Target, a bacterial DUF1499 domain-containing protein: MRQGLFASPRPDNLGLHDGMLAPAPSTPNGVSSQATDSKHYVAPLPMPQDCCVSAMEKLHGIIESMGHAEIVSEDGGYLHAEFHTPVLGFVDDVEIVCNEEEGVCHVRSVSRRGHSDLGKNRQRVEDIRQRLEGWGYCS

Starting antibody Fv: VH: QVQLVQSGAEVKKPGASVKVSCKAFGYTFTGYAMHWVRQAPGQGLEWVGWIMPADGVTNYAQKFQGRVTMTRDTSISTAYMELSRLRSDDTAVYYCARENLLLTAFDIWGQGTMVTVSS VL: DIQMTQSPSSVSASVGDRVTIACRASESIDSFLNWYQQRPGKAPQLLIYAASNLHSGVPSRFSGSGSGTDFTLTINSLQPEDFATYYCQQSYGEPLTFGGGTKLEIK

The two are predicted to dock like this:
Amino acid sequence: MRQGLFASPRPDNLGLHDGMLAPAPSTPNGVSSQATDSKHYVAPLPMPQDCCVSAMEKLHGIIESMGHAEIVSEDGGYLHAEFHTPVLGFVDDVEIVCNEEEGVCHVRSVSRRGHSDLGKNRQRVEDIRQRLEGWGYCS
Amino acid sequence: QVQLVQSGAEVKKPGASVKVSCKAFGYTFTGYAMHWVRQAPGQGLEWVGWIMPADGVTNYAQKFQGRVTMTRDTSISTAYMELSRLRSDDTAVYYCARENLLLTAFDIWGQGTMVTVSS
Amino acid sequence: DIQMTQSPSSVSASVGDRVTIACRASESIDSFLNWYQQRPGKAPQLLIYAASNLHSGVPSRFSGSGSGTDFTLTINSLQPEDFATYYCQQSYGEPLTFGGGTKLEIK
């Protein structure tokens, strides 16, 4: 795709590092449920009935339904998706890791480029949160 | 249209507690951090801390740790700050302020609540 | 903690004058520096964010500059409504901290 020629490459800090997602960048173009400061902090996603399997299945379906998203990695309780704009080739990375001990799914949503994301990453996390409501199966 | 409206002035004795409210209008209350900032008479601005309304997580300046409690009621889009064991140097106007992530700044402030602590 | 130092603490000026207010951080804060205006008896209002960007509705006679540790607010052609107290504030790290303020008075 011509947009991919000018898009930032996939970062090398994705995935888990000592069980945690990477830090949010210093700029206001991302959010993380593991951040400690107000400008990057977002509440973690719920994990219905403290069940990673059920949460990950639901999150997979939610992300596929949101448009312009591609799940690029999914392993155990971890998921990485790329969100692309169809016009500009901008890419946001969404990472989710479920933590049964805490009973939540931690989330990181970060733009690869720019100083500010115009609130887009925070809005995406809140949209995912809204779609997660009401599901309670676990084996 | 976006605004923050705070509760009225309070007069308290030393040792008492005060709870100030801040009601949000015109924006999604749970999507932004709410900060509290105070200003003693004739003095500058002092950051107290913040609450994330979505989940109630807080962070307080060390000076207030153990005496301040920030809460919210998402059903009425209202944040609260309670300060306990009041002393005369807690006399100040207390402001709530919304942090705008696009600006990394406090773009909307409440009108302020005067809290006077006197014997 | 990041300490913010404003100077001068007060300044007297006339309508039409140009005024410059300085703010210094005790360590680099990149461009995470905001300016607020507070009129007597009123809440602060955001003027400038990220060192140099005018907030919506702020007159173009206000400008900000600087990065790292040294920042300035400039008001060109002062108007009667500009006589207020001005605060800088860093948003780089918590605890968030403000400068001590600069009171701008009519001469």

The site is mostly loop, centred on target residues D37, S38, K39 and Y41, with P28, A43, L118 and the helical R122 also taking part. Antibody residues carry HC or LC for the heavy or light chain, and numbering runs sequentially along each chain. All structures and effects described here are computed, so real binding may differ.

In the starting model, target S38 is hydrogen bonded to HC H35, HC E99 and LC E94. CDR-H2 gathers around target Y41, while target K39 lies between CDR-H3 and the light chain.

We begin with HC E99Q in CDR-H3, where the glutamate hydrogen bonds to target S38 and rests against S38 and K39. Here is what the change does to this binder: it lowers predicted affinity. The model cannot place the variant with confidence, so there are no new contacts to read. Glutamine has nearly the same shape, which suggests that the carboxylate itself matters.

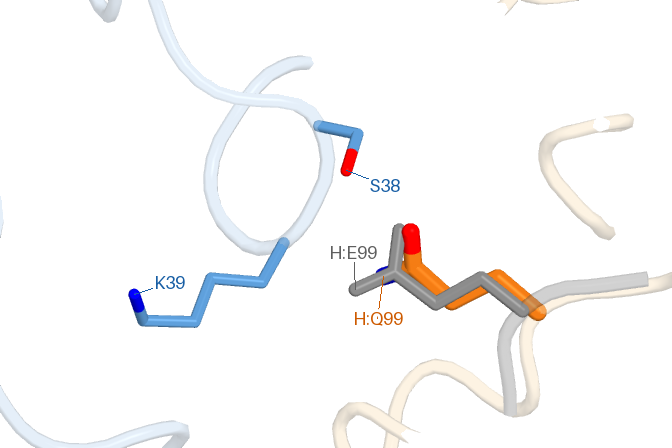
HC E99Q laid onto the earlier design's pose, with the old side chain gray, the new one orange, and target S38 and K39 blue. Only one of the repeated predictions is pictured each time, with dashes for its possible hydrogen bonds; only those that persist from model to model count as bonds in the text.

LC F32W enlarges a CDR-L1 ring that lies against target K39. Introduced into the binder, it leaves modelled affinity about the same. The indole touches target T27, P28 and H115 instead, while HC E99 stops packing against target S38 and K39, and HC L101 leaves that lysine too. Gains and losses may cancel, and the starting design remains the running best.

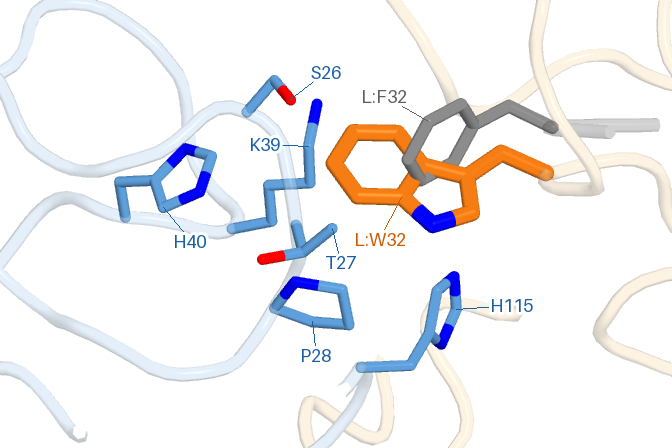
LC F32W with target S26, T27, P28, K39, H40 and H115.

LC Y92D puts an acid in CDR-L3, at a residue whose backbone hydrogen bonds to target K39. Expected affinity after this change is reduced, and no reliable pose emerges. A backbone bond could in principle survive substitution, so the contacts do not explain the loss. Perhaps the tyrosine helps hold the loop in shape.

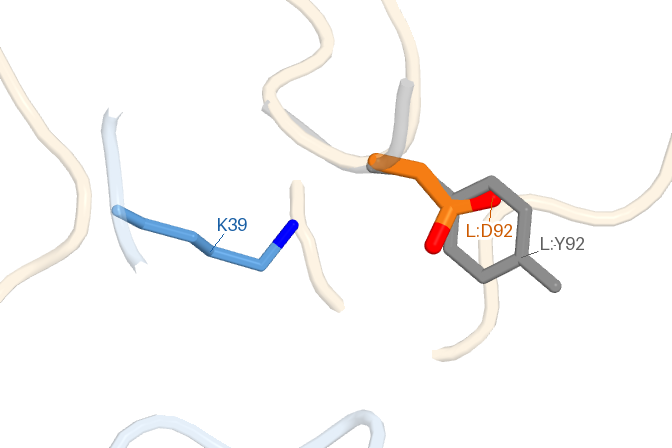
LC Y92D superimposed on the earlier pose, beside target K39.

HC D55S shortens a CDR-H2 residue that hydrogen bonds to target Y41 and touches A43. Relative to the running best, the variant is predicted to bind more weakly. Its placement is uncertain, but serine probably lacks the reach and charge that make aspartate a good partner for a tyrosine hydroxyl.

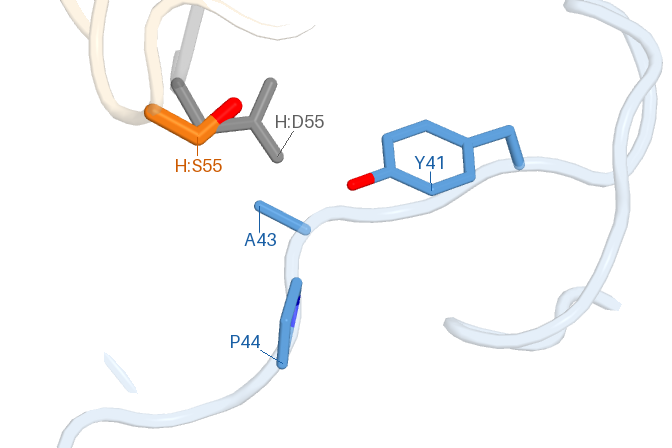
HC D55S with target Y41, A43 and P44.

HC A33R puts a long, positive side chain in CDR-H1, where alanine only grazes target S38. In sum, the prediction is a setback. The complex has no dependable pose, and my guess is that arginine crowds the polar network around that serine.

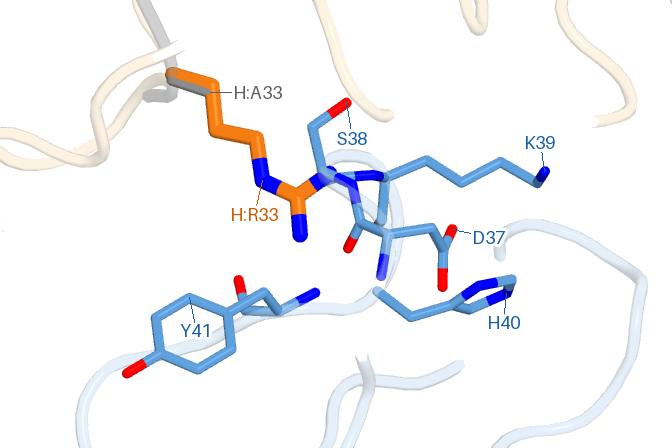
HC A33R laid onto the earlier pose, with target D37 through Y41.

HC T104N changes a CDR-H3 threonine that sits against target P28 and K39. This raises predicted affinity, and the variant becomes the running best. The asparagine retains only the contact with target K39; HC E99 no longer packs against target S38 or K39, and HC L101 loses the lysine as well. These losses do not account for a gain, although an amide may suit the polar surroundings better than a branched threonine.

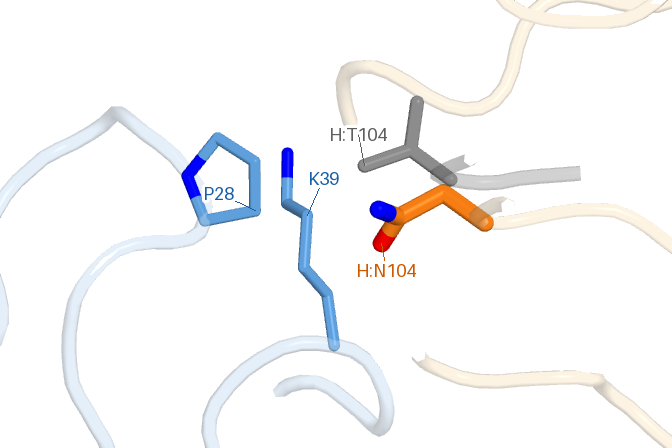
HC T104N with target P28 and K39.

With HC T104N carried forward, HC P53G replaces a CDR-H2 proline that has no consistent contact with the target. The resulting affinity is essentially conserved in the model. Glycine makes no lasting contact either, and the loop apparently tolerates the extra freedom. The proline stays.

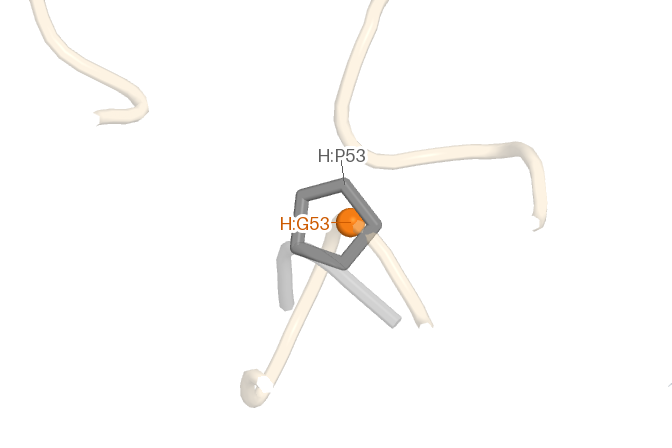
HC P53G, with no target residue near enough to draw.

HC A33S adds a hydroxyl to the alanine at the edge of target S38. Predicted affinity afterwards is about unchanged, and the change is not kept. Serine likewise only brushes the target. Taken with the arginine result, this suggests the position accommodates small side chains.

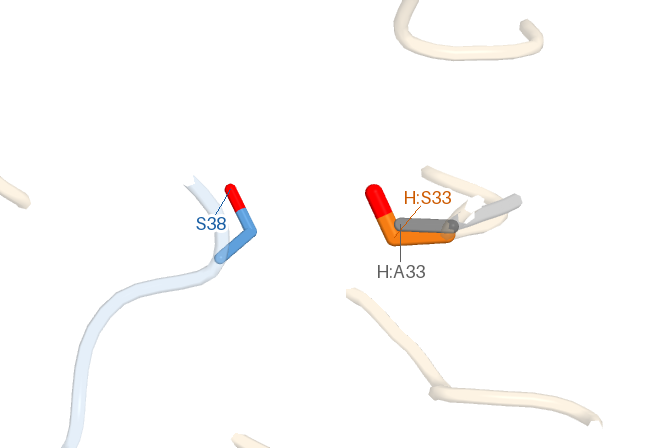
HC A33S beside target S38.

HC E99D keeps the charge but shortens the side chain that hydrogen bonds to target S38. Against the running best, modelled binding falls sharply, and the pose is unresolved. Since glutamine also loses ground, the likely requirement is a carboxylate held at glutamate's full length.

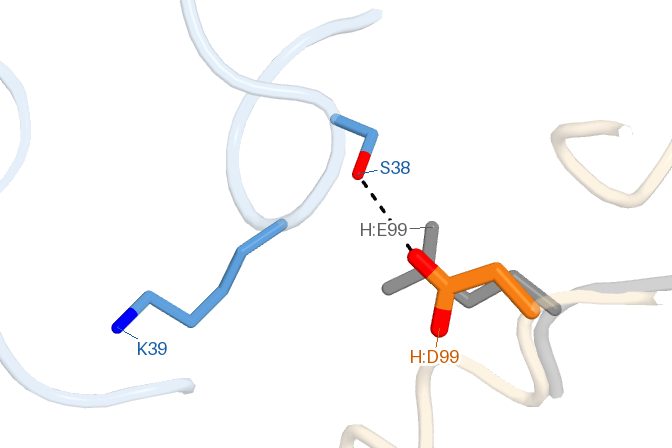
HC E99D with target S38 and K39.

HC W50H puts a smaller, more polar ring in CDR-H2, where tryptophan now spans target D37, S38 and Y41. The computed verdict is a large setback. No convincing pose is found, plausibly because an imidazole cannot cover the stretch of loop that the indole does.

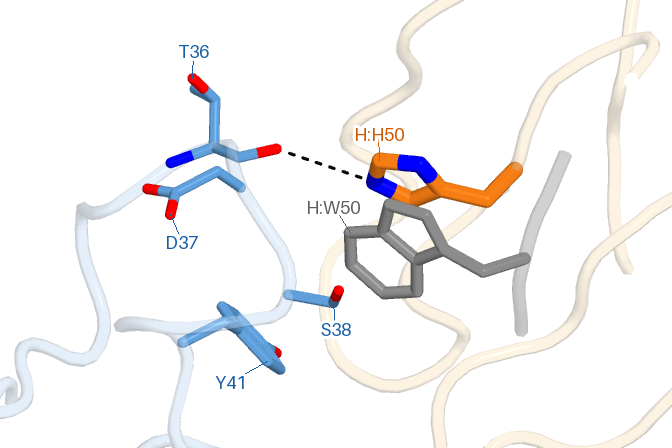
HC W50H with target T36, D37, S38 and Y41.

HC W50L offers the same target residues, D37, S38 and Y41, an aliphatic side chain in place of the indole. It greatly lowers predicted affinity, again without a trustworthy pose. Hydrophobicity alone seems insufficient, which points to the broad, flat face of tryptophan.

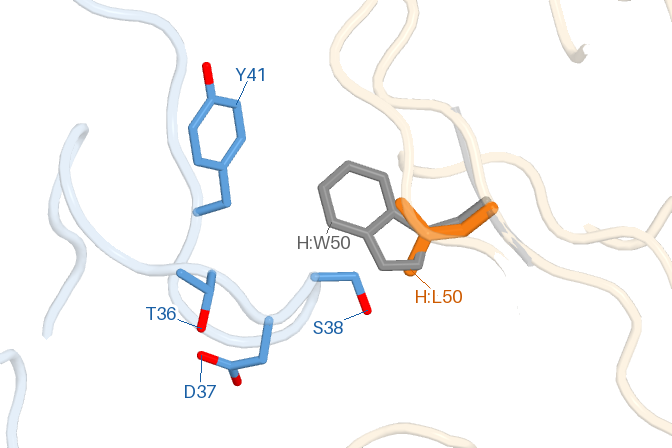
HC W50L superimposed on the earlier pose, with target T36, D37, S38 and Y41.

LC F32L removes a ring that, in the running best, contacts target T27, P28, K39 and H115. In this binder it gives an improved predicted affinity, making HC T104N + LC F32L the running best. Leucine touches just target P28, and the backbone hydrogen bond from LC S91 to target K39 disappears. The thinner contacts do not explain the improvement. A smaller side chain may fit more comfortably here, though the larger tryptophan is tolerated in the starting design.

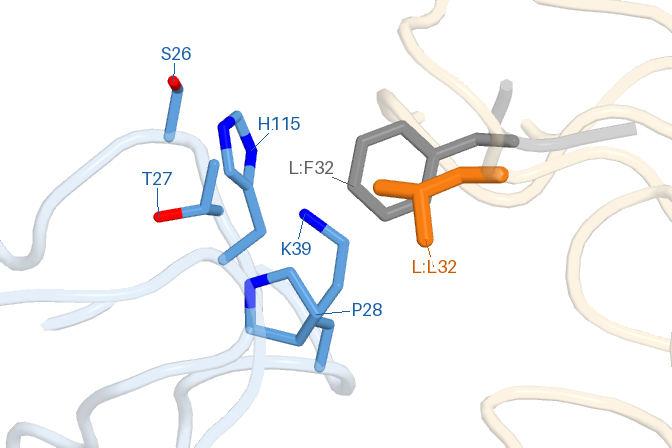
LC F32L with target S26, T27, P28, K39 and H115.

HC W50P exchanges the indole lying across target D37, S38 and Y41 for proline. Expected affinity is then much reduced, and the model settles on no clear arrangement. As with histidine and leucine, lost surface is the probable cause, and proline may also distort the backbone.

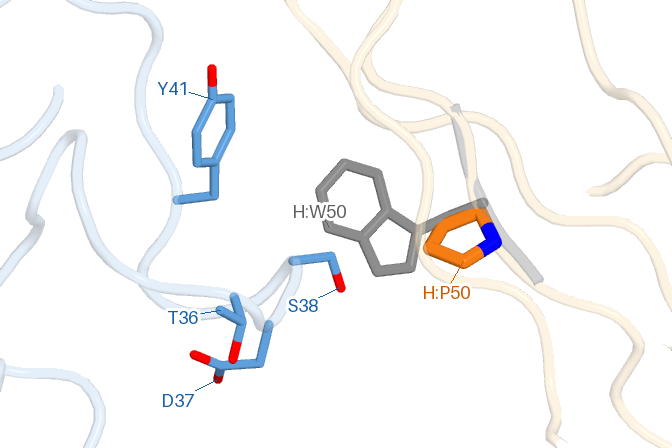
HC W50P laid onto the earlier pose, with target T36, D37, S38 and Y41.

HC L101F makes an aromatic residue of the CDR-H3 leucine that leans on target R122. Relative to the running best, predicted binding improves greatly, and the change is carried forward. Phenylalanine keeps the same partner, while HC N104 loses its contact with target K39. A ring beside an arginine can offer stacking or a cation–π interaction unavailable to leucine, which is a reasonable explanation for the gain.

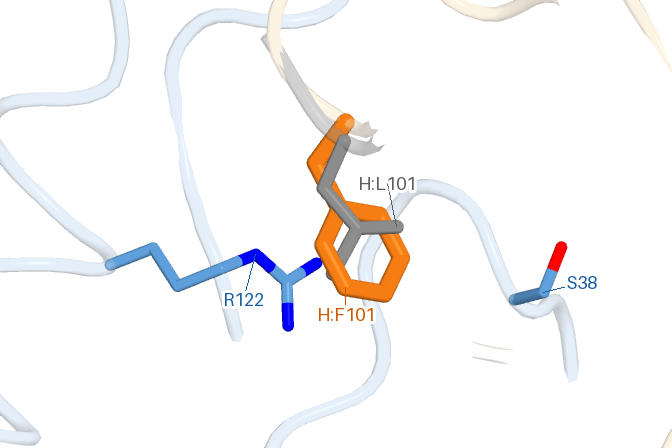
HC L101F with target S38 and R122.

HC N59F replaces a CDR-H2 asparagine that, in the running best, hydrogen bonds to the backbone of target T36. Overall, this is a predicted setback, and the asparagine stays. The ring packs against target T36 but cannot make the hydrogen bond, and that packing is apparently poor compensation.

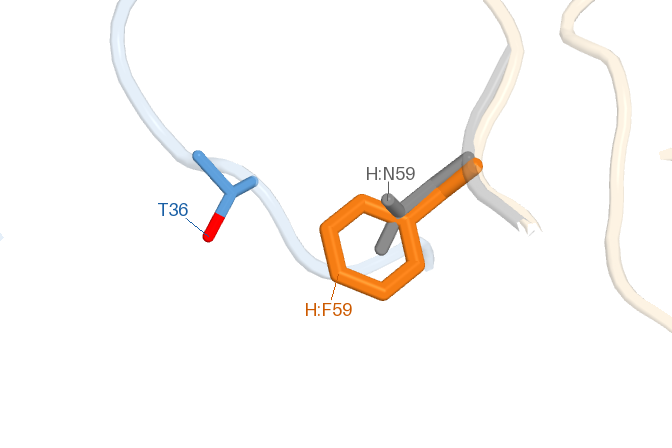
HC N59F beside target T36.

The best design overall, predicted to bind far better than the start, is HC T104N + LC F32L + HC L101F: VH: QVQLVQSGAEVKKPGASVKVSCKAFGYTFTGYAMHWVRQAPGQGLEWVGWIMPADGVTNYAQKFQGRVTMTRDTSISTAYMELSRLRSDDTAVYYCARENFLLNAFDIWGQGTMVTVSS VL: DIQMTQSPSSVSASVGDRVTIACRASESIDSLLNWYQQRPGKAPQLLIYAASNLHSGVPSRFSGSGSGTDFTLTINSLQPEDFATYYCQQSYGEPLTFGGGTKLEIK

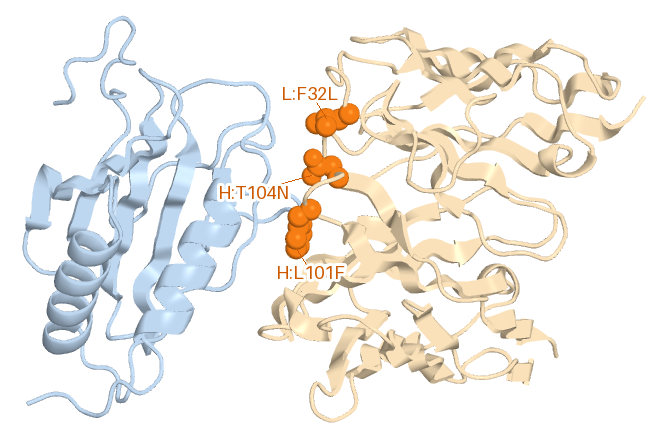
The whole final complex, with the target pale blue, the binder pale orange, and side chains that differ from the start as orange spheres.

Against this target, the predictions favor preserving the grip on the loop from T36 to Y41. In the confidently modelled final interface, target S38 hydrogen bonds to HC H35, HC E99 and LC E94. Of these only HC E99 is varied, and it appears to need both its charge and its length. Target Y41 is met by the broad indole of HC W50 and the carboxylate of HC D55, alongside HC M52 and HC V57. The model also prefers a hydrogen-bonding amide at HC 59, facing target T36, and tyrosine over aspartate at LC 92, by target K39.

The predicted gains lie around that core: above all an aromatic ring at HC 101 against target R122, then asparagine at HC 104 and leucine at LC 32, both of which end up on target P28. The predictions argue against shrinking HC W50, neutralizing or shortening HC E99, trading HC D55 for serine, putting a bulky charged residue at HC 33, or exchanging the hydrogen bond at HC 59 for nonpolar packing.